The target, an AlpA family phage regulatory protein from Bacillaceae, offers a largely helical site where hydrophobic side chains lie among acidic and basic ones. A binder must cover nonpolar surface without depriving polar groups of the partners they have in water.

Target: MEGGEVMAKLGYARASTGKQTLDKQISFLTESGCYKIFTDIQNNTEKEGLKAMLEYAREGDIVIVYKLDRLAKSIQDLHRITNELKEREIDLISLTQNIDTSAERGGMVFHMIEVCAEFERELIVERIKAGIENAREKGVKLGRKEANRLLKEKAYELYRSGEYTMKEITQATGLARATIYRYIEQKKSIE

Starting binder, 63 residues: DKEDKELLKQLKNLMSLFEYWRKKELKEDKKDGGNKEISKYQLEELKEFLEELLKDFEEELKK

Folding the sequences together gives this model.
Amino acid sequence: MEGGEVMAKLGYARASTGKQTLDKQISFLTESGCYKIFTDIQNNTEKEGLKAMLEYAREGDIVIVYKLDRLAKSIQDLHRITNELKEREIDLISLTQNIDTSAERGGMVFHMIEVCAEFERELIVERIKAGIENAREKGVKLGRKEANRLLKEKAYELYRSGEYTMKEITQATGLARATIYRYIEQKKSIE
Amino acid sequence: DKEDKELLKQLKNLMSLFEYWRKKELKEDKKDGGNKEISKYQLEELKEFLEELLKDFEEELKK
């Protein structure tokens, strides 16, 4: 069978606790006609199942999950994954949320995720700016060096989360890319 | 029609997930000593944005 004649339905399941929860997801995915099901468990922080699924998938395939929060942990994480799917012309179905990007106007789902992710990034920038302004208002005692240290710590937190690009981090913090990289290297030598 | 109503339901379900994730981040910021007023403001801004976005899609689908 050539994959071009029939698209493959690929399942992804992730359990935070308990094998019984994973088995239930697999049962629903099997009933949906998934050709292959990839899995991850909570103690596997590298998400090897997700990576394997994305490497296996081909243009025209359909990824099926029980719920979107099995696929992603945040708006940014979901956008990163779904943007890859969209660019590769791979569709997404979420069984319990009745989401199907292959349906008529299904591409609107991808667009909505993108718009919401962009809005969330603006909120992050706003939060950082407000935090710095609050520190300045509390005291002229903060000083330029301490304010810069707090910004560098925030940049490092954003970097470690794995949810943001360096471009987004520089835009949110106002720090130069080189400054952030230098601080990251400093923190790595201590940790 | 029925397909338009299903799309709106899908988008509403998606937005409910986004609000859930945002509320979860609000709790994490509280534990880390984050600014509660700013985080609460950001949650309200997200809710308002999602409501306006749903309204816009609903109006577009009527056309």

All structures and binding effects here are computed estimates, still to be confirmed by experiment. Every replacement is in the binder, and each candidate is compared with the parent, the best design so far.

Q10, in the binder's first helix, lies against target N98 and I99 and hydrogen-bonds to the backbone of D100. What does Q10L do?

Prediction: Inferior by the score. The candidate cannot be placed reliably, perhaps because leucine has no polar group to offer that backbone.

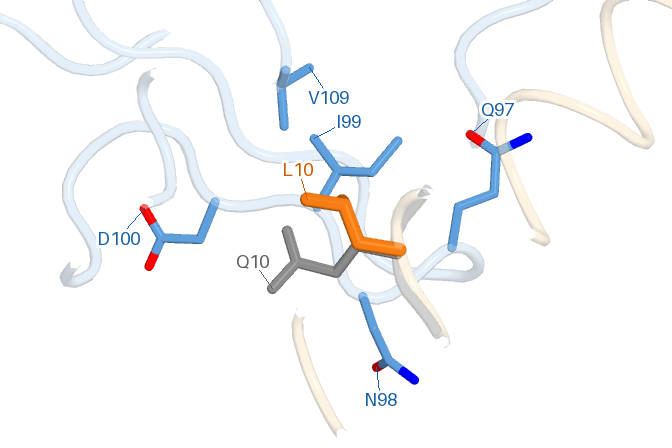
Q10L near target N98, I99 and D100, with the old side chain gray, the new one orange and target residues blue. Each close-up shows one of several predicted models, with close polar atoms joined by dashes; a bond that most other predictions lack is treated as absent in the text.

The binder's W21 covers target D69, A72, K73, S74, I75 and L78, and hydrogen-bonds to the K73 backbone. How does W21I fare?

Prediction: It is predicted to bind worse, and its position is uncertain. Isoleucine is probably too small to cover the indole's footprint.

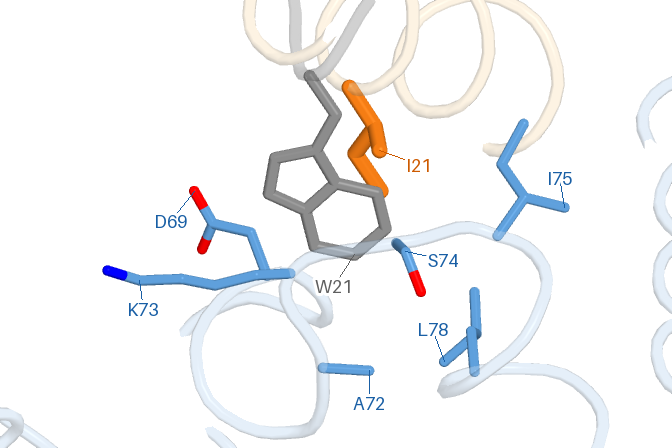
W21I beside target D69, K73, I75 and L78.

In the binder's second helix, F57 rests on target M108 and M112. What follows from F57N?

Prediction: The score favors the parent, and no dependable complex emerges. A small polar amide likely makes a poor partner for two methionines.

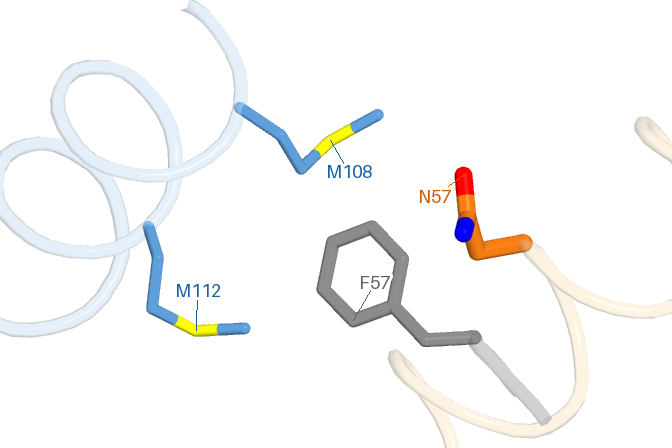
F57N overlaid on the parent's pose, by target M108 and M112.

L17, in the first helix, contacts target L68. What is the effect of L17K?

Prediction: Worse binding is predicted, with the arrangement unresolved. Holding a charge against leucine may cost too much in lost hydration.

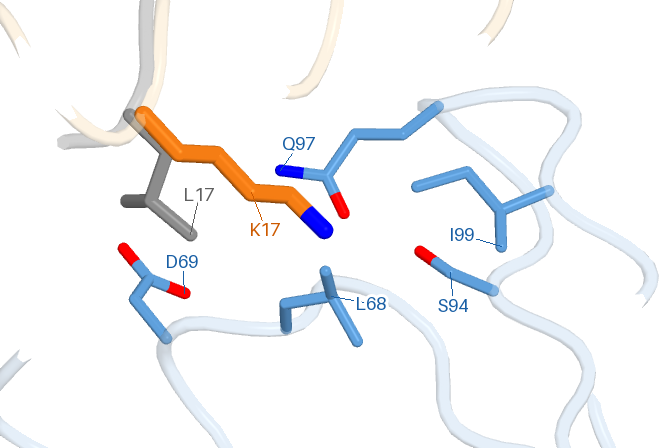
L17K overlaid on the parent's pose, near target L68, D69 and Q97.

Y41, in the second helix, only grazes target E126. How does Y41W compare?

Prediction: About level by the score, so Y41 stays. Tryptophan reaches target L123 and R127, but this extra contact brings no evident benefit.

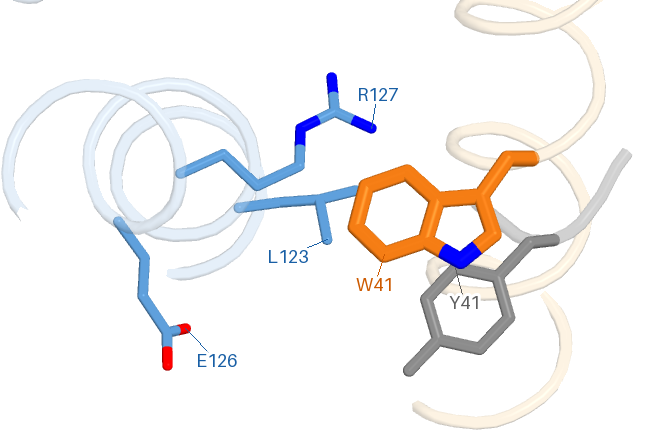
Y41W beside target L123, E126 and R127.

F18 in the first helix sits against target I75, L78, I113 and C116, while F49 in the second meets V115, C116 and F119. What comes of F18Y+F49L?

Prediction: The pair is predicted to bind worse and has no well-defined placement. A buried hydroxyl or the loss of a ring could be responsible, and the two cannot be separated.

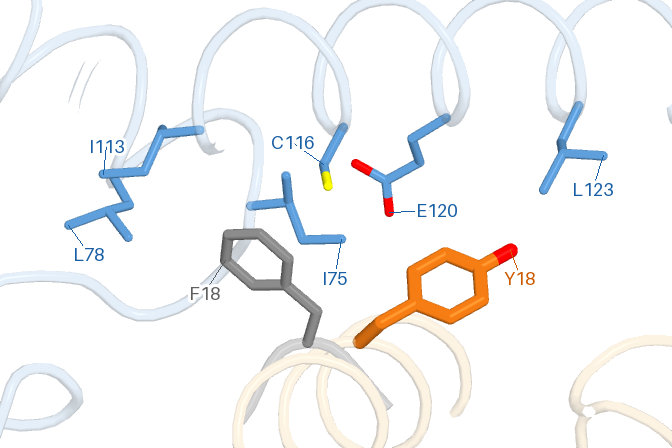
F18Y overlaid on the parent's pose, among target I75, L78, I113 and C116.

The binder's D29, in the first helix, forms a salt bridge with target R127. What happens with D29N?

Prediction: Predicted binding is essentially unchanged, and the parent stands. Asparagine just brushes R127, and binder F57 loses contact with target M112. The salt bridge appears to contribute little.

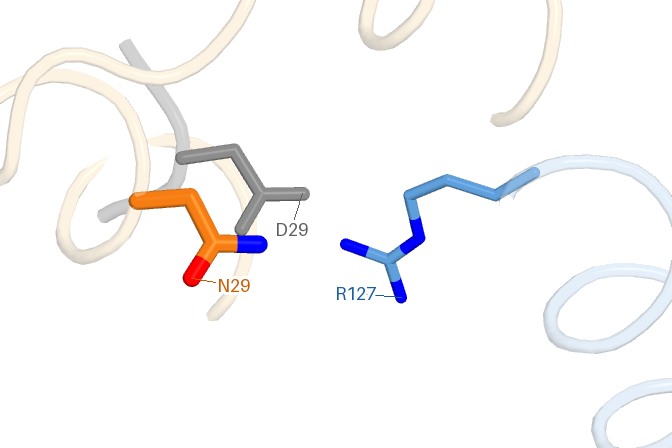
D29N next to target R127.

Y20, also in the first helix, has no consistent contact with the target. What does Y20K do?

Prediction: It is predicted to bind better and becomes the parent. Lysine forms a salt bridge with target D69, which plausibly outweighs binder W21 losing its D69 contact and its hydrogen bond to the K73 backbone.

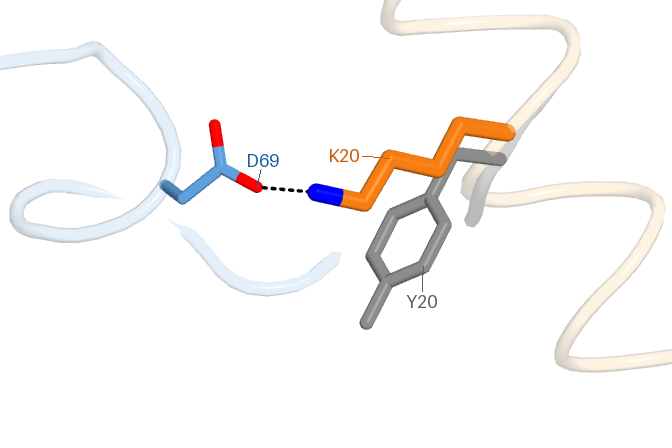
Y20K next to target D69.

In this parent, W21 touches target A72, K73, S74, I75 and L78. How does W21I fare in this setting?

Prediction: Far inferior by the score, again without a trustworthy placement. Since the K73 hydrogen bond is already absent, the ring's broad surface seems to be what counts.

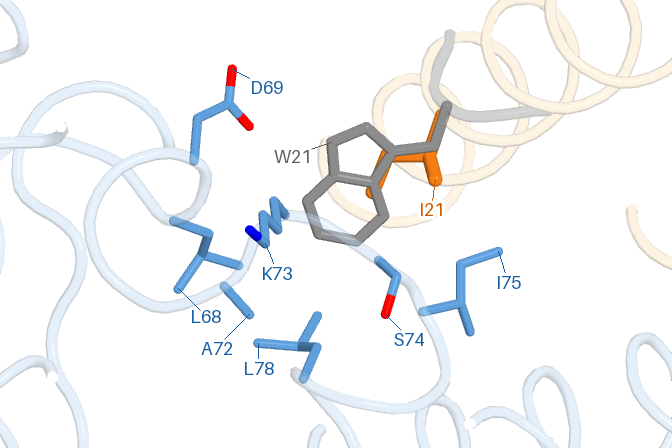
W21I among target A72, K73, S74, I75 and L78.

E45, in the binder's second helix, leans on target L123 and lies near the likewise negative E126. What results from E45R?

Prediction: Superior by the score, and carried forward. Arginine forms a salt bridge with E126, so the gain likely comes from turning repulsion into attraction.

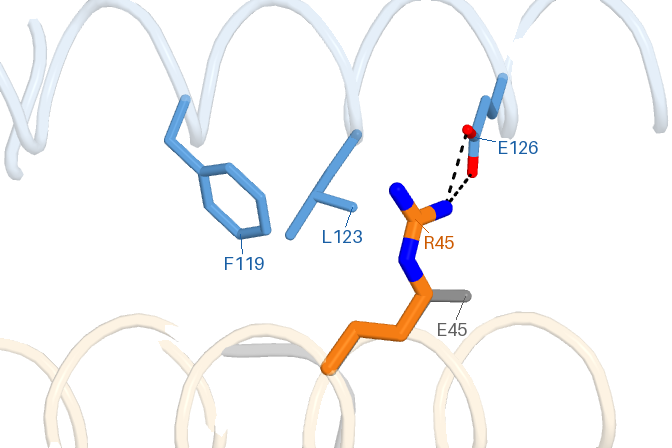
E45R near target L123 and E126.

The next binder residue, L46, contacts target F119. How does L46F compare?

Prediction: Better binding is predicted, making this the parent. Phenylalanine keeps F119 and also reaches target I75 and L123, apparently filling nonpolar space that leucine leaves open.

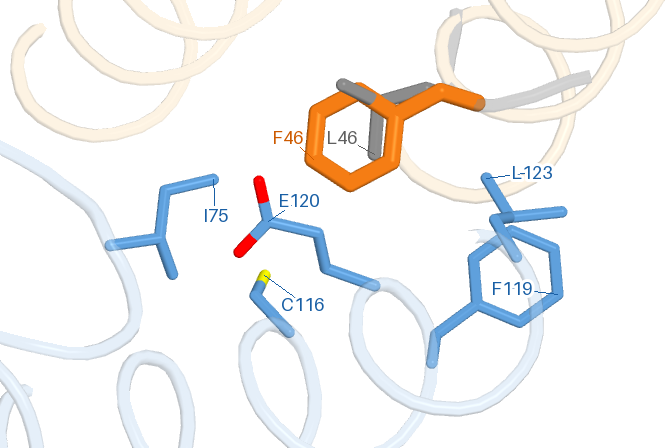
L46F among target I75, F119 and L123.

L14, in the first helix, nestles against target I99, M112 and I113. What is the effect of L14N?

Prediction: The candidate is predicted to bind far worse, and how it would sit is unclear. Asparagine is close to leucine in size, so polarity in hydrophobic surroundings is the likely problem.

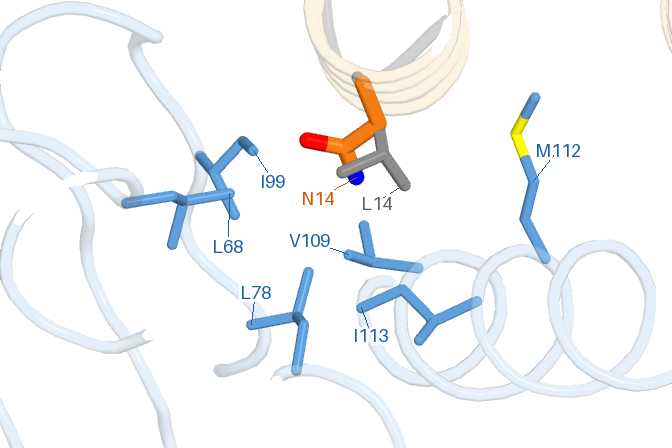
L14N overlaid on the parent's pose, by target I99, M112 and I113.

Binder Q10 still contacts target N98 and I99 and hydrogen-bonds to the D100 backbone. What comes of Q10F?

Prediction: By the score, it is greatly inferior. The ring meets target I99 and V109, but the hydrogen bond is gone, and binder L11, L14 and M15 lose contact with V109, I99 and M112, respectively. Together with Q10L, this suggests that nonpolar contact cannot substitute for the amide.

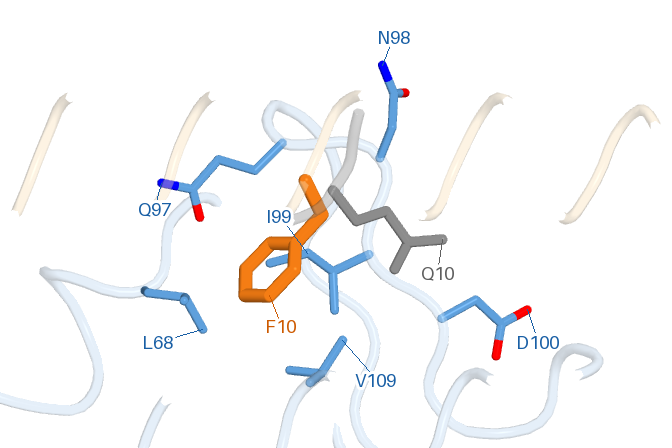
Q10F near target I99, D100 and V109.

Binder F18 still lies against target I75, L78, I113 and C116, and F57 against M108 and M112. What follows from F18W+F57G?

Prediction: Much worse binding is predicted, with no credible arrangement. Tryptophan may crowd its site, while glycine removes a side chain and can loosen a helix. Either or both could explain the drop.

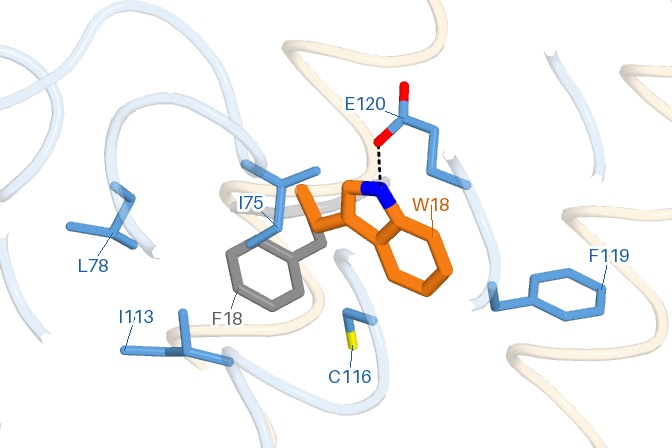
F18W among target I75, L78, I113 and C116.

L53, in the second helix, touches target M112 and V115. What does L53V do?

Prediction: The score hardly moves, so L53 is retained. Valine keeps M112 but loses V115, while binder L61 picks up target M108. A smaller nonpolar residue seems tolerable here.

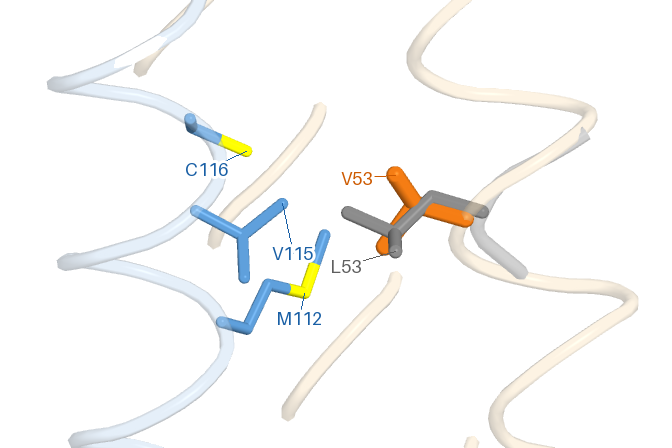
L53V beside target M112 and V115.

Binder L17 contacts target L68, and D29 pairs with R127. How does L17V+D29Y fare?

Prediction: It is predicted to bind better, and both replacements are kept. Valine touches target L68 and Q97, and tyrosine lies against R127. Binder W21 gains contact with L68 and D69, including a hydrogen bond to D69, and binder E25 is no longer close to the like charge of target E120. The shorter valine may make room for W21, and aromatic rings often pair well with arginine, but neither replacement is tested alone.

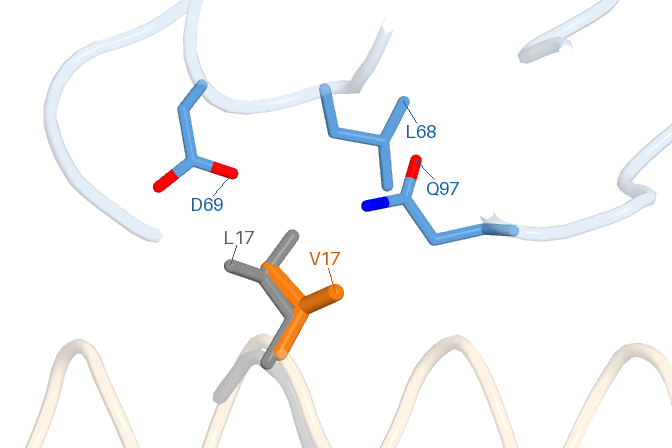
L17V near target L68, D69 and Q97.

The best design overall carries L17V+Y20K+D29Y+E45R+L46F. It is predicted to bind far better than the starting binder, with a confidently modelled interface.

Final binder: DKEDKELLKQLKNLMSVFEKWRKKELKEYKKDGGNKEISKYQLERFKEFLEELLKDFEEELKK

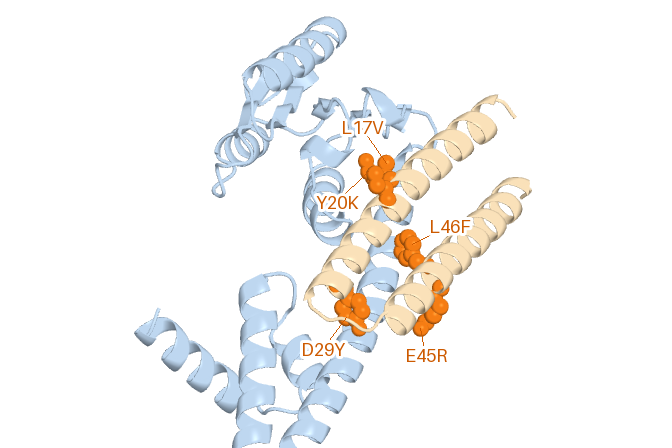
The final complex, with the target pale blue, the binder pale orange and side chains that differ from the start as orange spheres.

The predictions favor a hydrophobic core with specific polar partners around it. Binder L14 and F57 cover the patch around target M112, W21 spreads over the A72 to S74 loop and I75 and L78, and F46 spans I75, F119 and L123. F18 and F49 also line this core, though their importance is tested only in paired replacements. Around it, the predictions favor glutamine at binder position 10 for the target's D100 backbone, and positive side chains at 20 and 45 facing D69 and E126. Valine at 17 and tyrosine at 29 are supported as a pair, while positions 41 and 53 show some latitude.

They disfavor asparagine at 14 or 57, lysine at 17, a nonpolar residue at 10, and shrinking W21 to isoleucine. Extra contact is not enough by itself: a side chain should match the chemistry of the target surface it faces.